# A nanobody against a TonB C-terminal domain

The target was a TonB C-terminal domain-containing protein from *Mucilaginibacter psychrotolerans*, possibly a single domain of it. Its site comprised the N-terminal helix, an exposed strand and the loop leading into that strand.

Target sequence: MDFLRNNIKYPQGARESGIQGTVFLTFVIEPDGKLSNIKVLRGIGGGCDEEAIRIISLMPPWKPGKQFGKPVRVQFNLPIRFLLQG

Starting nanobody: QVQLVESGGGLVQAGGSLRLSCAASGATLSLFLMTWFRQAPGKEREFVAAVLVFFGGATYLPSVKGRFTISRDNAKNTVYLQMSSLKPEDTAVYYCGGIKRFRGLAADAIDYWGQGTQVTVSS

The predicted pose of the binder on its target:
Amino acid sequence: MDFLRNNIKYPQGARESGIQGTVFLTFVIEPDGKLSNIKVLRGIGGGCDEEAIRIISLMPPWKPGKQFGKPVRVQFNLPIRFLLQG
Amino acid sequence: QVQLVESGGGLVQAGGSLRLSCAASGATLSLFLMTWFRQAPGKEREFVAAVLVFFGGATYLPSVKGRFTISRDNAKNTVYLQMSSLKPEDTAVYYCGGIKRFRGLAADAIDYWGQGTQVTVSS
């Protein structure tokens, strides 16, 4: 999660409007470690949903799950927190 | 800093059910995800299921989806794997794993391992 913490940008409009909460993304971790079918399952608006998609799209390749020694496609849900900390 | 202890393994006939437990202790607030993996003799350790520690939500190996359910008891720092409709091919040592920094679902992405619990499904 260090990548998300170091690279997430709280949208100015959301900060000014006091919008905070958790954006839930869903995506598939592909056998090659790339992400596909990235979608917002539950958003909070204010630009936060778009920022969550942006930051997850910049992440390095993920280590895929394996069965019988072969990488498999796995759908994963990822929460991304947007908290106003003074 | 995190210790994981599995229990609940055993011998069961095909079609049966079994519930595994993984008790976590130590710096458990540093965990993002708790997982179950399994390893049959001579095979690689393979992903089975995962649950997000603070938000809930489960992820499954497709071949066990619908038969296995992962869950977490927040008060006990314990993760369960409910296994039903068990098949001989589910025979393995089942390992609880903890992830501090999520990098994927491969075995080498796991930061902490338990000692494992044997599950044997007879035909």

Numbering is sequential along each chain, not by an antibody scheme. All structures and outcomes were computed, and none was checked by experiment. Each trial was compared with the template, the best design up to that point.

## The CDR2 tip and CDR3

Trial 1 combined F54H, F55M and G104T. In the binder, Phe54 had no steady contact, Phe55 lay against target Thr22, Phe24, Pro79 and Arg81, and Gly104 grazed target Trp62 and Lys63. The variant outperformed the start in silico and became the template. In a shifted pose, Met55 met target Met1, Leu4 and Leu78, His54 brushed Met1, and Thr104 rested on Lys63. Binder Ala58 also gained a backbone hydrogen bond with target Asn77, though Phe32 and Leu33 lost hydrophobic contacts. No single mutation could be credited.

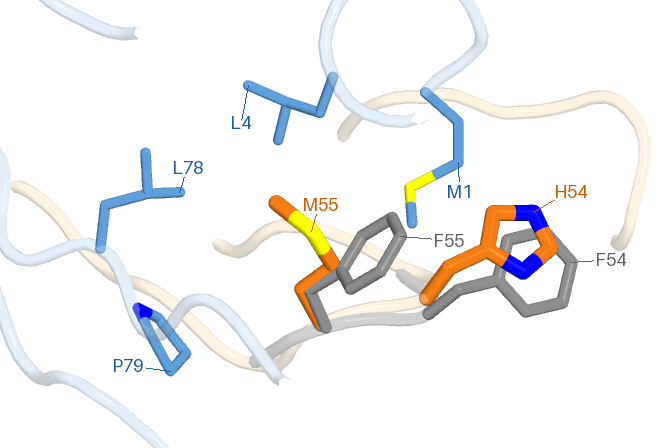
F55M and F54H near target Met1, Leu4, Leu78 and Pro79, with the old binder laid onto the new pose (old side chains gray, new ones orange, target residues blue). These views use one predicted model apiece and draw its polar contacts as dashes; only those that persist from model to model count as bonds in the text.

Trial 2 made L105I in CDR3, where the leucine packed against target Trp62 and formed a backbone hydrogen bond with Lys63. Predicted binding was far worse, and no reliable pose emerged. Isoleucine branches next to the backbone, so it may have fitted poorly where the two main chains met.

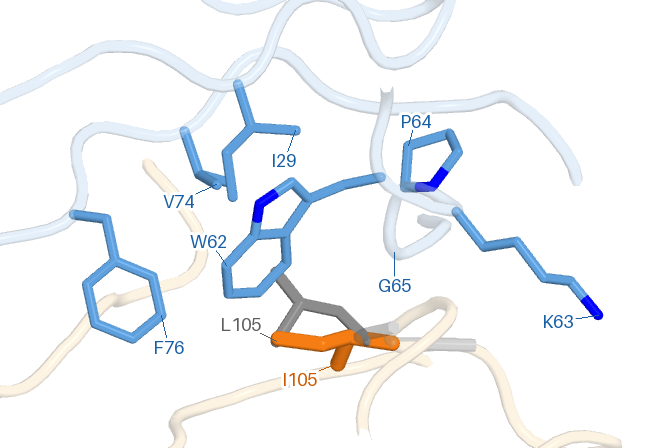
L105I laid onto the template's pose, near target Ile29, Trp62, Lys63 and Val74.

Trial 3 brought together G57D, F102P and D108I. Binder Gly57 skimmed target Phe76 through Pro79, Phe102 contacted target Phe3 and Met59, and Asp108 formed a salt bridge with Lys63. The combination underperformed badly in silico and could not be placed with confidence. Added charge, a stiffened loop or the missing salt bridge could each have contributed.

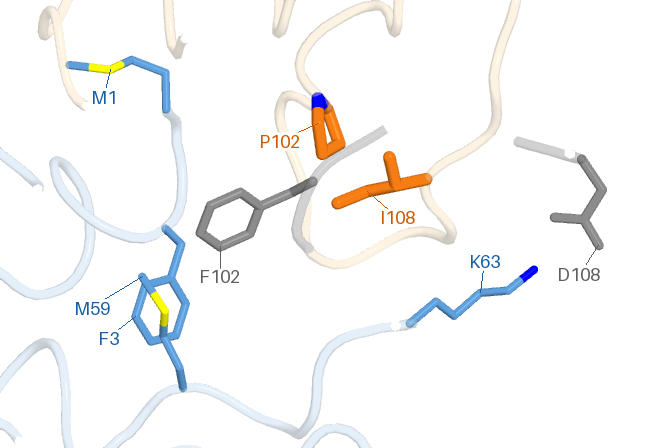
D108I and F102P laid onto the template's pose, near target Met1, Phe3, Met59 and Lys63.

In trial 4 the mutations were G56S, R103A and D108N. Binder Gly56 lightly touched target Pro79, and Asp108 paired with Lys63. Arg103 lay on target Pro60 and Trp62 and hydrogen-bonded to the backbones of Pro61 and Lys63. This design was predicted to bind much worse, with no dependable pose. Removing both a long packing side chain and a charge pair was a plausible cause.

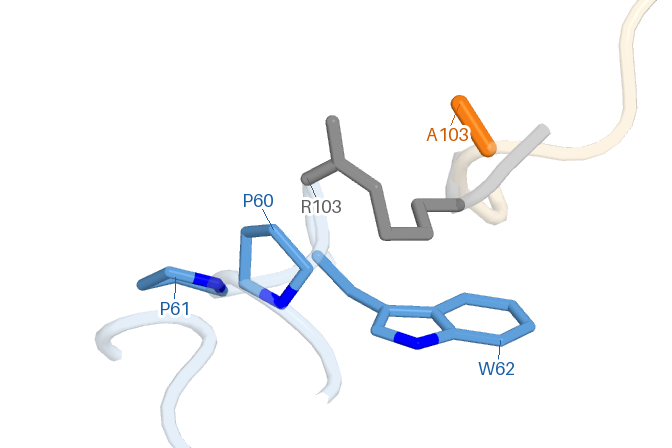
R103A laid onto the template's pose, beside target Pro60, Pro61 and Trp62.

Trial 5 tested F32S, G56L and L105F. Binder Phe32 and Leu105 both leaned on target Trp62, while Gly56 sat at the edge of Pro79. The variant fell far below the template in silico, and its placement was uncertain. Both contacts with the tryptophan had been altered, but the glycine substitution could also have mattered.

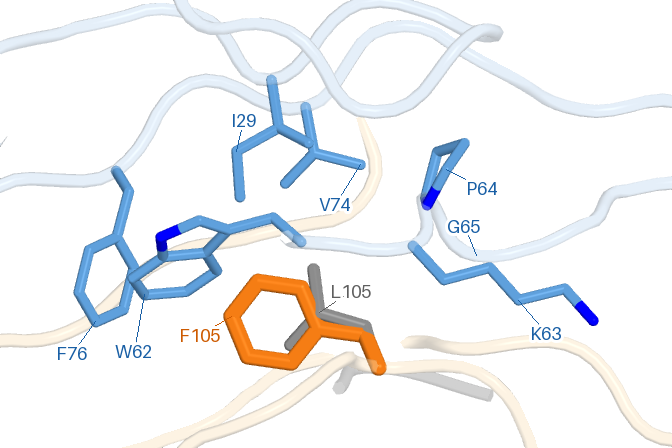
L105F with target Ile29, Trp62, Lys63, Val74 and Phe76.

## Beside the target's N-terminal helix

Trial 6 shortened the binder methionine that touched target Met1, Leu4 and Leu78, through M55V. Predicted binding was essentially unchanged, and the template stayed. Valine settled on target Pro79 instead, while binder Arg103 picked up target Met59. This patch apparently offered more than one place for a hydrophobic side chain.

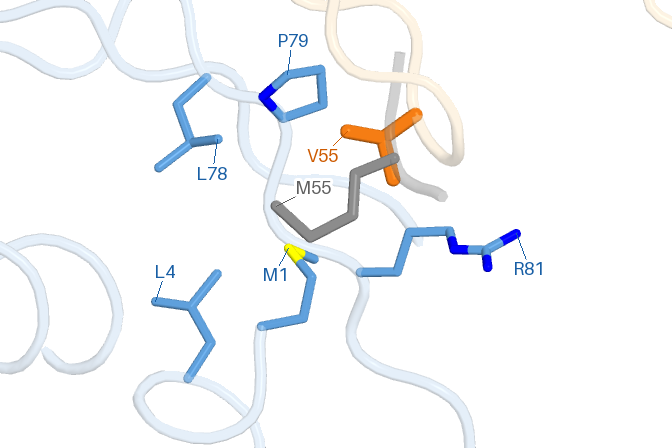
M55V among target Met1, Leu4, Leu78, Pro79 and Arg81.

Trial 7 made R103Y alone, replacing the binder arginine that ran along target Pro60 to Lys63. It outperformed the template in silico and was carried forward. Tyrosine gave up the hydrogen bond to target Pro61 but kept the backbone bond with Lys63 and the packing on Pro60 and Trp62, and it added Phe3 and Met59. An aromatic ring probably suited this nonpolar surface better than a charged group did.

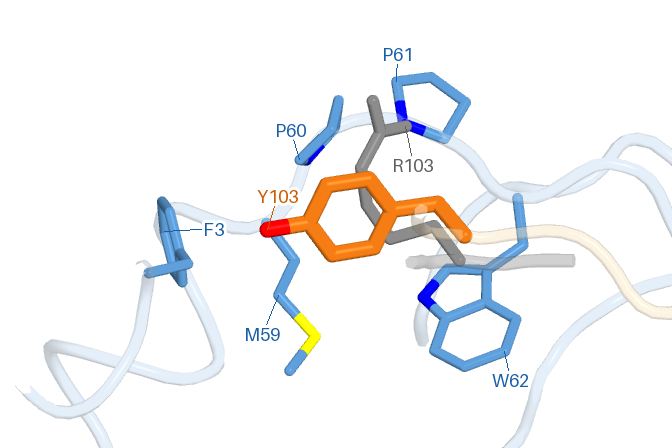
R103Y with target Phe3, Met59, Pro60, Pro61 and Trp62.

## Along the exposed strand

Trial 8 combined F32H, T59Y and T104S. Binder Phe32 now touched target Met1, and Thr104 just reached Trp62 and Lys63. Binder Thr59 hydrogen-bonded to the backbone of target Gln75 and packed on Phe76. The variant was predicted to bind far worse and lacked a convincing pose. Tyrosine may have been too large to reproduce the threonine's hydrogen bond, although it was not tested alone.

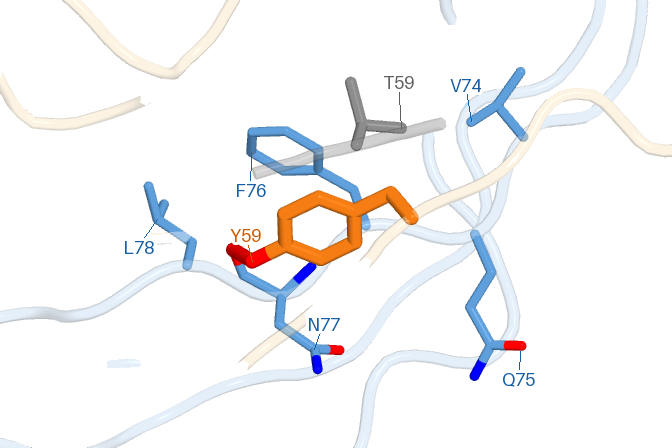
T59Y beside target Val74 through Leu78.

Trial 9 isolated G57D, at the binder glycine that skimmed target Phe76 through Pro79. It underperformed heavily in silico, leaving no trustworthy pose. There may have been no room for a side chain, least of all a charged one, or the turn may have needed glycine's flexibility. This mutation could by itself have accounted for trial 3.

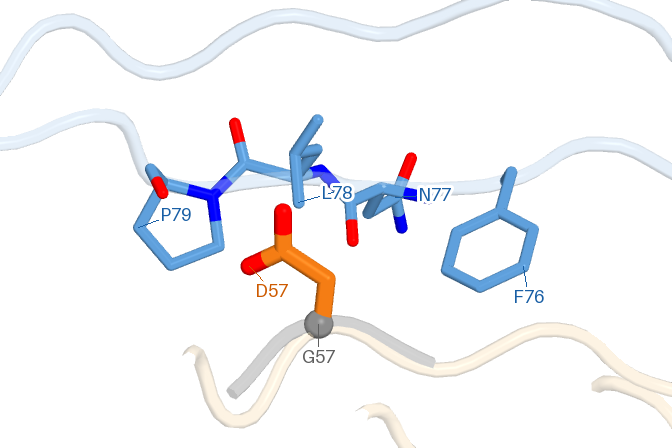
G57D laid onto the template's pose, along target Phe76, Asn77, Leu78 and Pro79.

## CDR3 and the loop around target Lys63

Trial 10 introduced A106L, where the binder's alanine rested against target Lys63. The prediction was for much worse binding, with no settled pose. A bulky hydrophobe probably sat poorly beside this lysine-bearing loop.

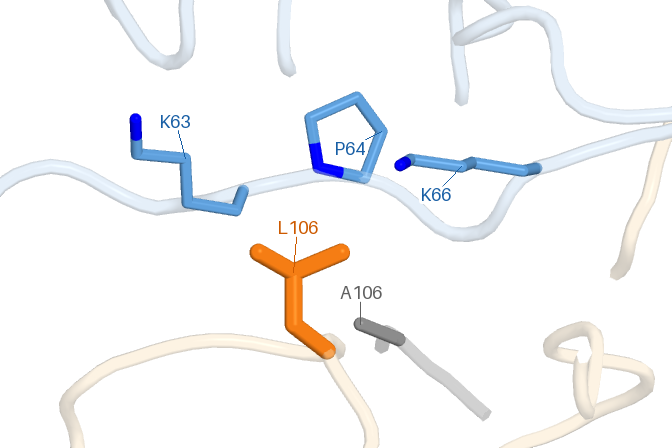
A106L near target Lys63, Pro64 and Lys66.

Trial 11 joined Y103S, L105P and A109D. Binder Tyr103 covered target Phe3, Met59, Pro60 and Trp62, Leu105 packed on Trp62, and both made backbone bonds with Lys63. Ala109 had no stable partner. The design underperformed in silico. Its pose shifted, with Ser103 on target Lys63, Pro105 on Val74, and Asp109 forming a salt bridge with Lys63 and a hydrogen bond to the Lys66 backbone. These and other gains apparently did not offset losing both backbone bonds to Lys63 and the framework contacts of binder Glu46 and Phe47.

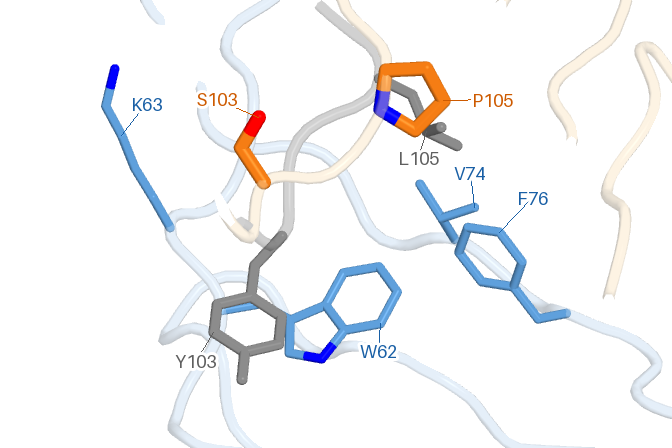
Y103S and L105P, with the old binder laid onto the new pose, near target Trp62, Lys63, Val74 and Phe76.

Trial 12 changed three neighbors with F102L, Y103S and T104L. Binder Phe102 grazed target Asp2 and Thr104 grazed Trp62 and Lys63, while Tyr103 filled the surface around Phe3 and Trp62. Predicted binding was far worse, and no pose could be trusted. Losing the tyrosine ring was a likely contributor, but the mutations were not separated.

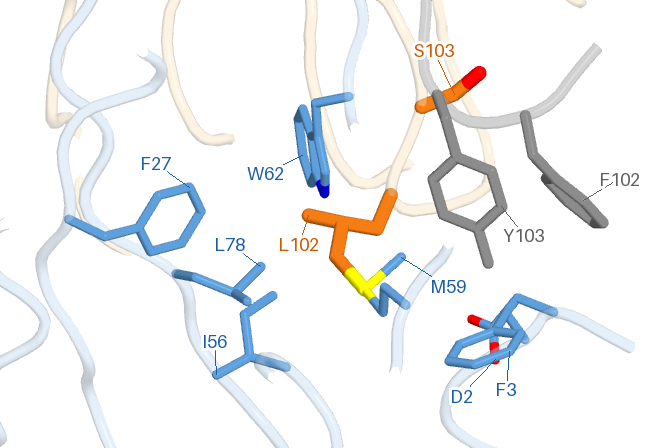
Y103S and F102L with target Asp2, Phe3, Met59 and Trp62.

## The hydrophobic patches at target Phe3 and Leu4

Trial 13 tried M55L, at a binder methionine then contacting target Leu4 and Ile80. It performed on a par with the template in silico and was not kept. Leucine touched target Leu4 and Leu78, again suggesting that this position tolerated different aliphatic shapes.

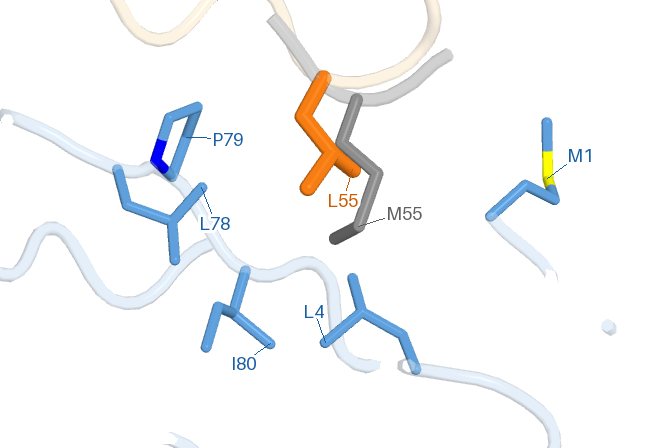
M55L with target Met1, Leu4, Leu78, Pro79 and Ile80.

Trial 14 made Y103V, removing the binder's ring from target Phe3, Met59, Pro60 and Trp62. The variant underperformed by a wide margin in silico and had no credible pose. Hydrophobicity alone seemed insufficient. Arginine and tyrosine both had the reach to span this surface, which valine lacked.

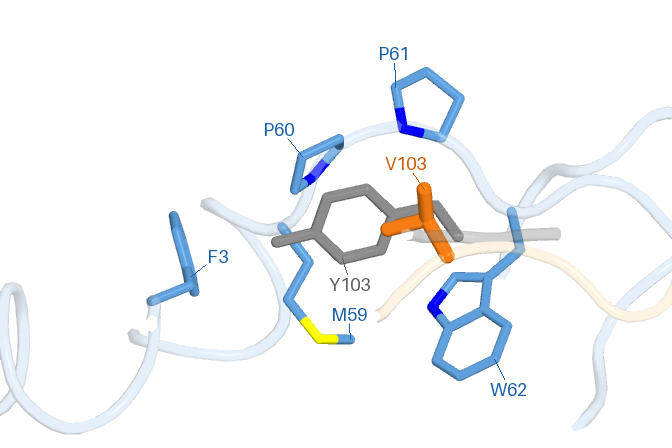
Y103V facing target Phe3, Met59, Pro60, Pro61 and Trp62.

## The strand edge and the flanks of CDR3

Trial 15 made A58T, at the binder residue whose backbone hydrogen-bonded with target Asn77. It was predicted to bind far better and became the template. Threonine kept that bond and added no new contact, so the contacts did not explain the gain. Its preference for extended backbone conformations may have steadied the pairing.

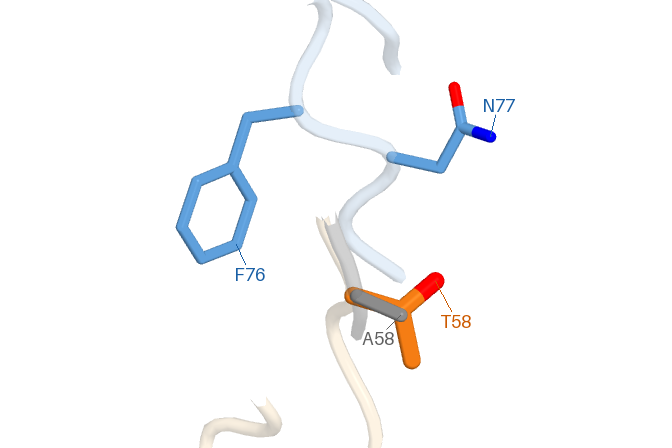
A58T beside target Phe76 and Asn77.

Trial 16 returned to the binder alanine on target Lys63 with A106D. Predicted binding stayed about level, and alanine was retained. Aspartate packed on the lysine without forming a salt bridge. Since leucine had fared so poorly here, the position seemed to accept small or polar residues more readily than hydrophobic bulk.

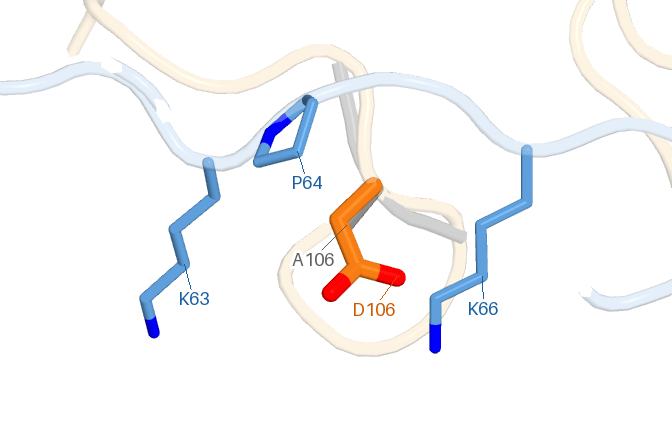
A106D near target Lys63, Pro64 and Lys66.

Trial 17 made F102H, where the binder's phenylalanine lay against target Met1. The variant outperformed the template in silico and was adopted. Histidine only brushed Met1, so extra packing was not the explanation. A more polar ring may have suited a partly exposed position.

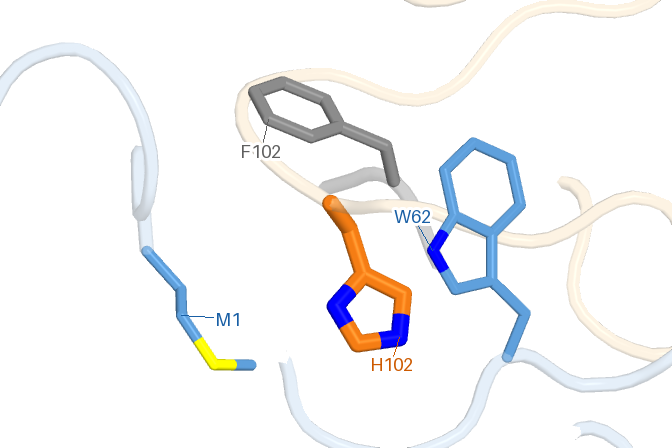
F102H with target Met1 and Trp62.

## The overall interface

The best design carried F54H, F55M, A58T, F102H, R103Y and G104T. It was predicted to bind far better than the start, with a confidently modelled interface.

Final nanobody: QVQLVESGGGLVQAGGSLRLSCAASGATLSLFLMTWFRQAPGKEREFVAAVLVHMGGTTYLPSVKGRFTISRDNAKNTVYLQMSSLKPEDTAVYYCGGIKRHYTLAADAIDYWGQGTQVTVSS

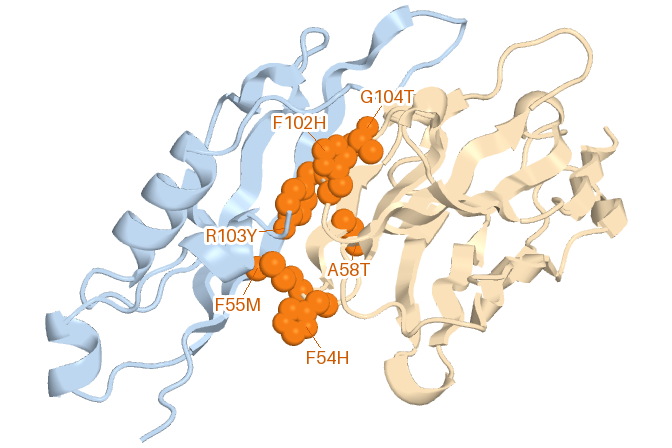
The final complex, with the target pale blue, the binder pale orange and the side chains that differ from the start as orange spheres.

The predictions favored a binder that made backbone hydrogen bonds on both sides of the site. In CDR2, that meant threonine at 58 pairing with target Asn77, supported by Thr59 against Gln75 and Phe76. In CDR3, it meant Leu105 pairing with target Lys63 while packing on Ile29 and Trp62. Framework Glu46, Phe47 and Leu61 held the target loop from Gly65 to Gln67.

Elsewhere on the binder, the models preferred a large aromatic at 103, over target Phe3, Met59 and Trp62, and histidine over phenylalanine at 102. They accepted methionine, leucine or valine at 55, and alanine or aspartate at 106. They argued against replacing Gly57 with aspartate, shortening residue 103, putting isoleucine at 105 or adding hydrophobic bulk at 106.